# Substitutions in a minibinder against a DM2 domain-containing protein

The target is a DM2 domain-containing protein from Pseudomonadota.

Target sequence: MSRSREERGEEETRKAEAKVKKTGKPAGGARGGITAPVQPSEDLASIVGSDRLPRSEVVKKVWDYIKKNDLQNPKDRREILADDNLRKVFGTKKVTMFEMNKHLSRHLAA

Starting binder sequence: NPSPAARRAEREFRREMRRFIADLFPEEAGRAERRVMRKLRARGVDVSKPEAWTAFMDALKEVLTEEEQ

Predicted starting complex, target first:
């Protein structure tokens, strides 16, 4: 039996955070929602366009691009085999899907 | 009840999925992961198979679209 109340404390903390919204200057990771716009780098723009767009749209457009261009490794569909455009973003030919958003994050500016 | 191996596979899949989401959506990662998992379970997705990541990404698109409301 767990006597820990940390799970209740974490839930209460999350509720308090939801009630106390901050409106300060954003610092990349200060998102309250997924619709906060970001500026893609020149390299990422070849895939998602050069206009500011929500981070959610970046992820959706990159995934659509990967599917449309059949860039998943057929021998291991968790691995992306980057084409010329994605290599500029990933910095390498092969990237696991687990690492994809880390690379995208470096190519996005608040 | 799923086997111990199946439970471990799901736990590992959910951890990787949450990490993936958190790289861009740190404050929403837990909620988004739970919503995605609900969709995958409803669709009978076997998370131990390589195709699970395709299903995950499709479900994540849906969740992100729903949360843009």
């Amino acid at each position: 039996m767990s006597r820990s109340r940390e799970e209740r404390g974490e839930e209460e903390t999350r509720k308090a955070e939801a009630k106390v919204k901050k409106t300060g200057k954003p610092a990349g990771g200060a998102r309250g929602g997924i619709t906060a716009p970001v500026q893609p780098s020149e390299d990422l723009a070849s895939i998602v366009g050069s206009d500011r767009l929500p981070r959610s749209e970046v992820v959706k457009k990159v995934w659509d691009y990967i599917k449309k261009n059949d860039l998943q490794n057929p021998k291991d569909r968790r691995e992306i085999l980057a084409d010329d455009n994605l290599r500029k973003v990933f910095g390498t030919k092969k990237v696991t899907m687990f690492e994809m958003n880390k690379h995208l994050s470096r190519h996005l500016a608040a | 009840n799923p086997s111990p191996a199946a439970r471990r596979a799901e736990r590992e899949f959910r951890r990787e999925m949450r990490r993936f989401i958190a790289d861009l959506f740190p404050e929403e990662a837990g909620r988004a992961e739970r919503r995605v998992m609900r969709k995958l379970r409803a669709r009978g997705v076997d998370v131990s198979k390589p195709e699970a990541w395709t299903a995950f990404m499709d479900a994540l698109k849906e969740v992100l679209t729903e949360e843009e409301q």

All structures and binding outcomes here are predicted by computation rather than measured.

## Glu68 to alanine

Alanine in place of the binder's Glu68 ranks lower than the starting design, which remains the incumbent, or best design so far. In helix 3, the glutamate hydrogen-bonds to target Ser56 and forms a salt bridge with target Lys60. Alanine can do neither, which may explain why the variant has no reliable docked position.

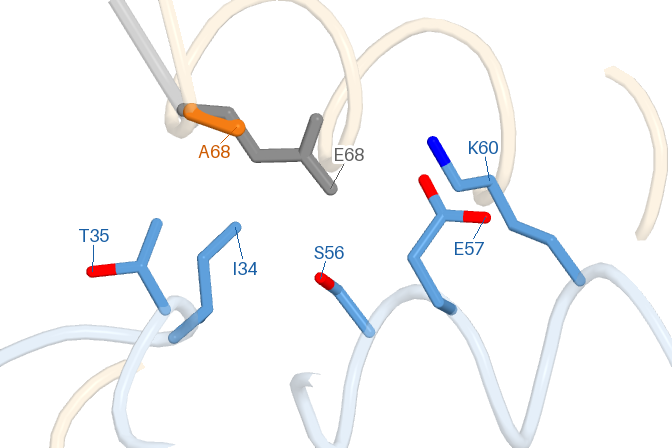
Alanine (orange) in place of Glu68 (gray), overlaid on the earlier pose near target Ser56, Glu57 and Lys60 (blue). These views use one predicted model apiece and draw its polar contacts as dashes; the discussion ignores those that don't recur across predictions.

## Phe20 to arginine, Glu27 to tryptophan

Arginine in place of Phe20, with tryptophan in place of Glu27, is predicted to weaken binding. The helix 1 phenylalanine lies against target Met97, Phe98, Met100 and Asn101, while Glu27 in helix 2 only grazes the target. Putting charge into that largely nonpolar patch is probably costly, but the pose is uncertain and the substitutions cannot be separated.

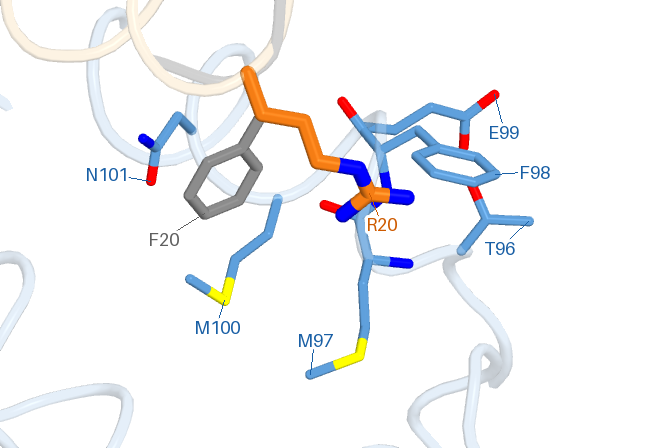
Arginine in place of Phe20, overlaid on the earlier pose beside target Met97, Phe98 and Met100.

## Phe20 to methionine

With methionine in place of Phe20, predicted affinity falls, and no convincing pose emerges. Methionine is also hydrophobic, so the patch around target Phe98 may need the breadth and rigidity of a ring.

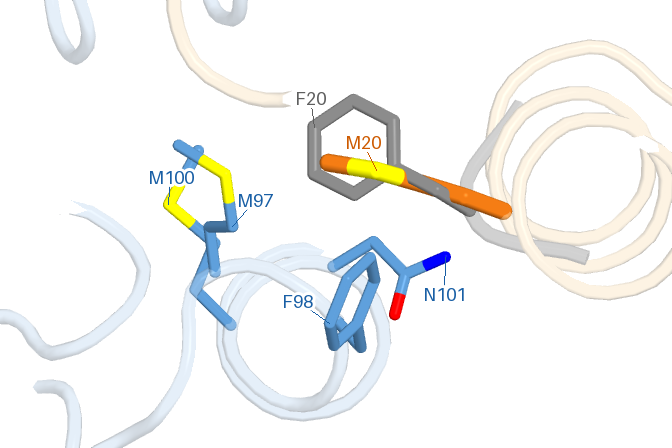
Methionine in place of Phe20, with target Met97, Phe98, Met100 and Asn101.

## Asp23 to histidine

Histidine in place of Asp23 is predicted to bind worse. The helix 1 aspartate rests against target Asn101 and Lys102. A bulkier ring may fit poorly there, although the variant's contacts cannot be assigned.

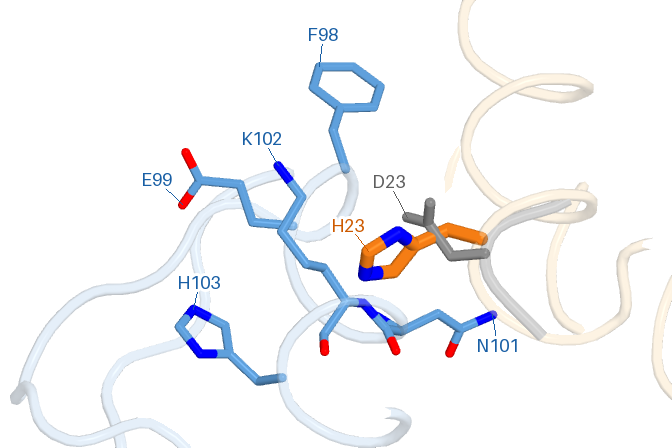
Histidine in place of Asp23, superimposed on the earlier pose near target Asn101 and Lys102.

## Pro50 and Leu64 to threonine

Threonine in place of both Pro50 and Leu64 ranks lower. Within helix 3, Pro50 merely brushes target Arg77, whereas Leu64 nestles among target Ile34, Ser56, Val59 and Lys60. Lost leucine packing is a plausible cause, but the pose is unresolved and either substitution could contribute.

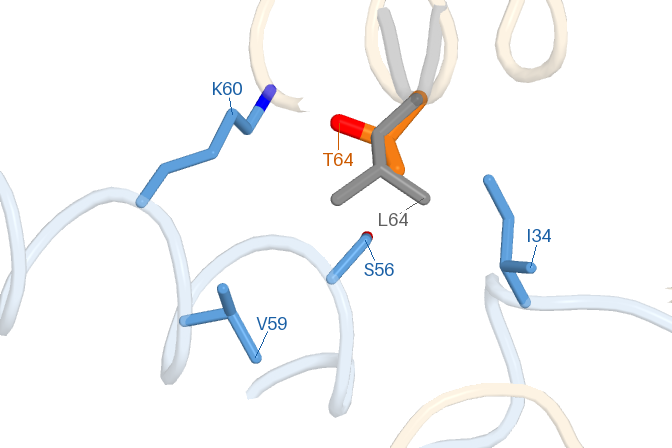
Threonine in place of Leu64, overlaid on the earlier pose near target Ile34, Val59 and Lys60.

## Leu24 to arginine

The modelled interaction gets weaker with arginine in place of Leu24. This helix 1 leucine meets target Val59, Asn101, Leu104 and Ser105. The variant cannot be placed reliably, perhaps because a long, charged side chain suits this partly hydrophobic site poorly.

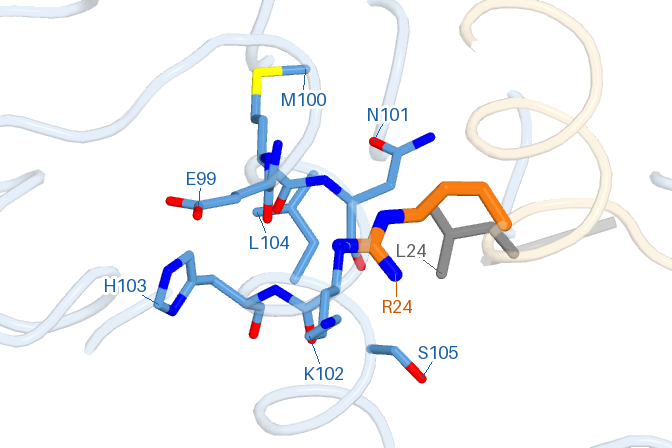
Arginine in place of Leu24, superimposed on the earlier pose near target Asn101, Leu104 and Ser105.

## Trp53 to leucine

Leucine in place of Trp53 is predicted to strengthen binding, and this variant becomes the incumbent. From helix 3, both side chains reach target Arg78, Met97 and Phe98. The smaller leucine may fit more easily, but the unchanged partners do not explain the gain.

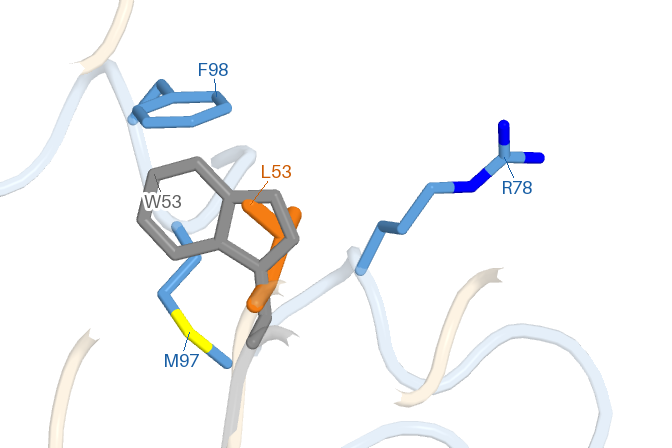
Leucine in place of Trp53, with target Arg78, Met97 and Phe98.

## Glu68 to serine

Serine in place of Glu68 ranks lower than the new incumbent. It only skims target Thr35, giving up the bonds to target Ser56 and Lys60, and binder Leu24 loses target Leu104. Together with the alanine result, this suggests that glutamate's reach and charge outweigh repulsion from nearby target Glu57.

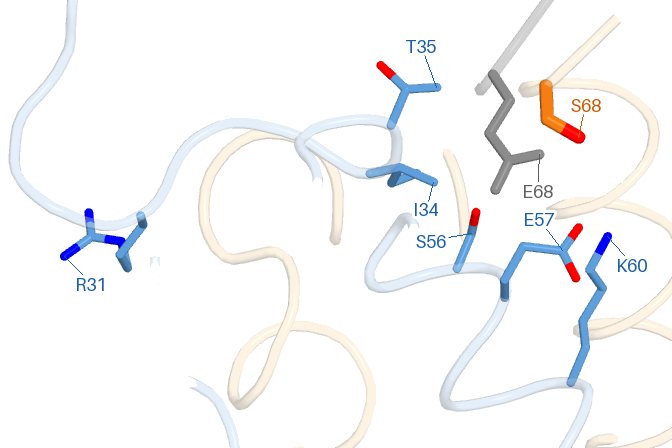
Serine in place of Glu68, with target Thr35, Ser56, Glu57 and Lys60.

## Phe56 to tyrosine

Predicted affinity falls sharply with tyrosine in place of the binder's Phe56. This helix 3 phenylalanine has no consistent target partner, and the variant has no dependable pose, so contacts offer no explanation. The added hydroxyl might disturb nonpolar packing within the binder.

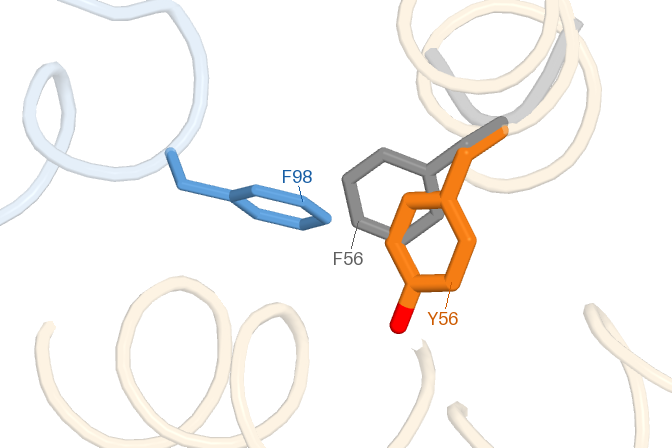
Tyrosine in place of Phe56, overlaid on the earlier pose near target Phe98.

## Glu67 to arginine

Arginine in place of Glu67 is predicted to bind far worse. The glutamate, late in helix 3, leans on target Ile34. Reversing the charge may be unfavorable against this basic target, but without a trustworthy pose the cause stays open.

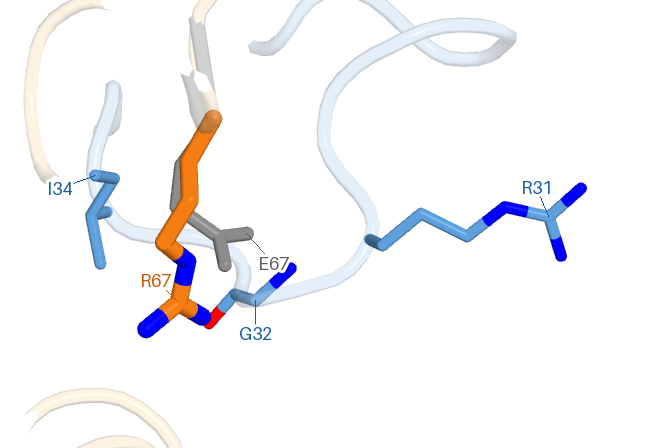
Arginine in place of Glu67, with target Arg31, Gly32 and Ile34.

## Phe20 to methionine, Leu24 to phenylalanine

Methionine in place of Phe20, with phenylalanine in place of Leu24, ranks far lower. In the incumbent, both positions touch target Asn101, and Leu24 makes a backbone hydrogen bond to target Arg55. The variant's docking is uncertain, but a ring one helical turn along apparently cannot replace the one removed.

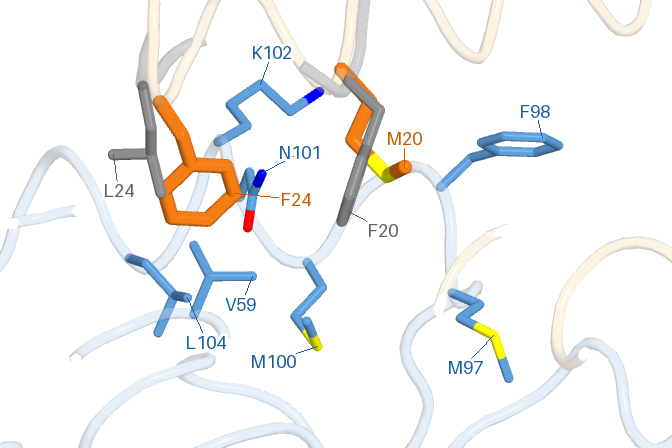
Methionine in place of Phe20 and phenylalanine in place of Leu24, overlaid on the earlier pose near target Phe98, Asn101 and Leu104.

## Asp23 to valine, Glu67 to tyrosine

With valine in place of Asp23 and tyrosine in place of Glu67, the modelled interaction gets much stronger, and both are carried forward. Val23 keeps the contacts with target Asn101 and Lys102, and Tyr67 stays on target Ile34. Compact valine may pack better than aspartate or histidine, and an aromatic face may suit isoleucine better than charged glutamate or arginine. Neither substitution can be credited alone.

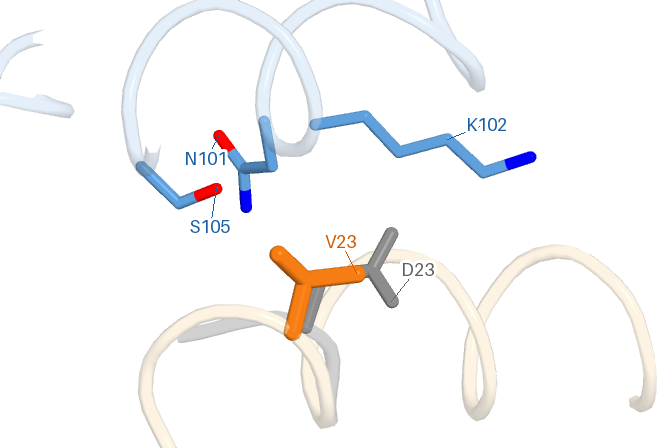
Valine in place of Asp23, with the old binder overlaid on the new pose near target Asn101, Lys102 and Ser105.

## Phe20 to methionine alongside Val23 and Tyr67

Methionine in place of Phe20 ranks far lower than this incumbent. Methionine still touches target Phe98 and Asn101, but loses target Met100 and the backbone hydrogen bond to Asn101. The pose shifts: binder Val23 leaves its partners, binder Leu24 loses its bond to target Arg55, and binder Arg19 approaches the like-charged target Lys102. The ring thus appears to hold helix 1 in position.

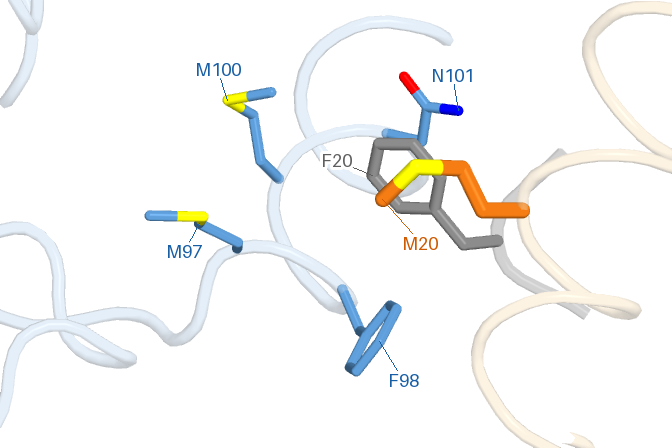
Methionine in place of Phe20, beside target Phe98, Met100 and Asn101.

## Phe56 to methionine

Methionine in place of Phe56 is predicted to bind better and joins the incumbent. It settles against target Phe98, a contact phenylalanine does not sustain, although binder Leu64 loses target Ile34. A flexible nonpolar chain may reach where the rigid rings of phenylalanine and tyrosine cannot.

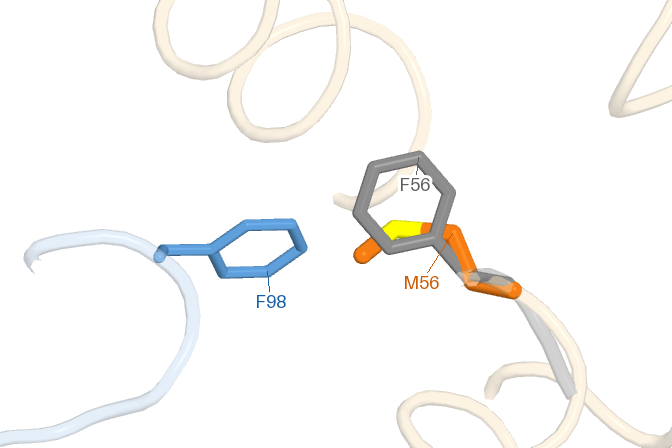
Methionine in place of Phe56, with target Phe98.

## Glu27 to arginine

Arginine in place of Glu27 leaves predicted affinity about the same, so the incumbent stays. Neither side chain engages the target consistently from helix 2, which probably explains why charge reversal is tolerated here.

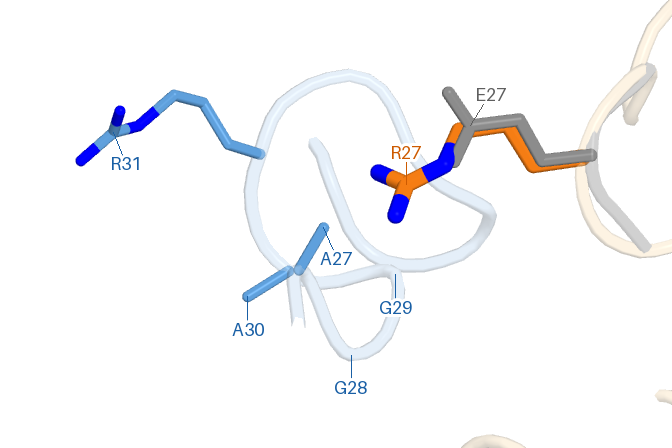
Arginine in place of binder Glu27, with target Ala27 through Arg31.

## Thr54 to serine

Serine in place of Thr54 ranks about level and is not kept. Both helix 3 residues contact target Trp63 and hydrogen-bond to target Gln72, suggesting that threonine's extra methyl group adds little.

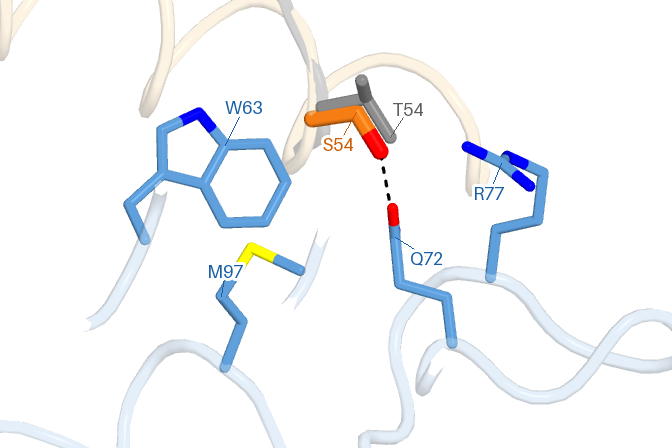
Serine in place of Thr54, with target Trp63 and Gln72.

## Pro50 to aspartate

Aspartate in place of Pro50 is predicted to weaken binding greatly. The incumbent's proline rests on target Arg78, whereas aspartate sits near the negatively charged target Asp76. Binder Met57 also loses target Met97. Repulsion and lost packing may together unsettle the start of helix 3.

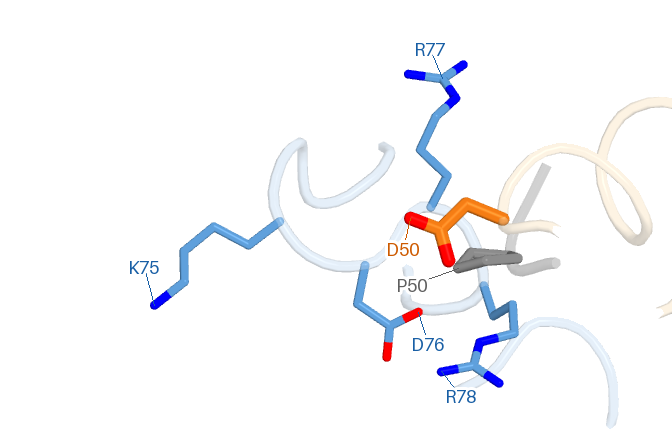
Aspartate in place of Pro50, with target Asp76, Arg77 and Arg78.

## Glu16 to aspartate

The modelled interaction is essentially unchanged with aspartate in place of Glu16, and the incumbent stands. Either acid in helix 1 touches target Phe98, so length seems unimportant here, even though binder Met57 loses target Met100.

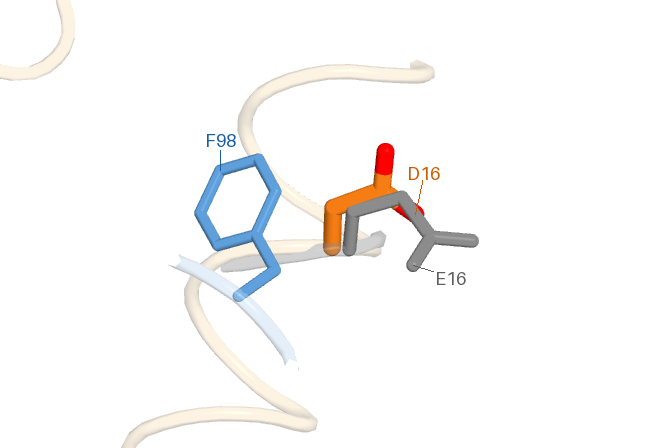
Aspartate in place of Glu16, with target Phe98.

## Pro50 to glutamate

Glutamate in place of Pro50 ranks far lower. No clear pose emerges, but the parallel with aspartate suggests that an acid near target Asp76 is a poor exchange for proline's rigidity and its contact with target Arg78.

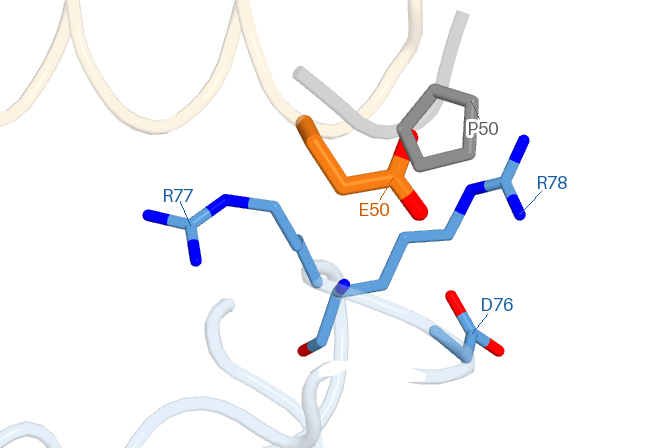
Glutamate in place of Pro50, overlaid on the earlier pose near target Asp76, Arg77 and Arg78.

## What the target wants from a binder

The best design carries Val23, Leu53, Met56 and Tyr67. It is predicted to bind far better than the start, through a confidently modelled interface.

Final binder sequence: NPSPAARRAEREFRREMRRFIAVLFPEEAGRAERRVMRKLRARGVDVSKPEALTAMMDALKEVLTEYEQ

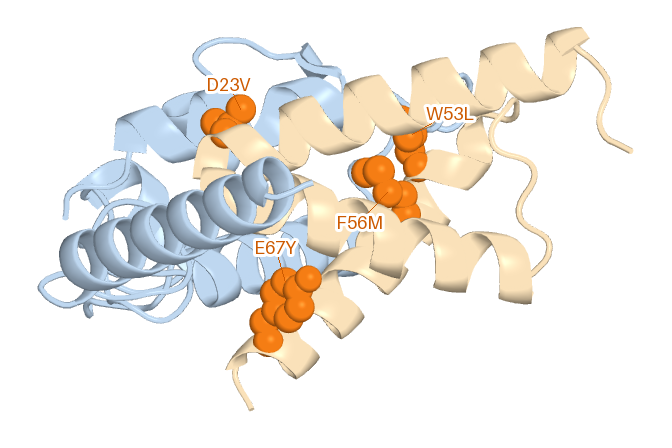
The final complex, with the target pale blue, the binder pale orange and the substituted side chains as orange spheres.

The predictions favor nonpolar packing around target Met97, Phe98, Met100 and Asn101. On the binder, that means an aromatic Phe20, leucines at 24 and 53, and a flexible Met56. Compact Val23 and aromatic Tyr67 are favored as a pair. Binder Phe25, Met57 and Leu64 extend the packing to target Val59 and Trp63, though none is varied alone.

Polar contacts complete the interface. Binder position 68 favors a long acid reaching target Ser56 and Lys60, while threonine or serine serves at 54. The binder's untested Asp58 and Lys61 form salt bridges with target Lys67 and Asp64, respectively.

The predictions argue against removing the ring at binder position 20, shortening Glu68, or introducing acids at 50, histidine at 23, tyrosine at 56, or arginine at 24 or 67.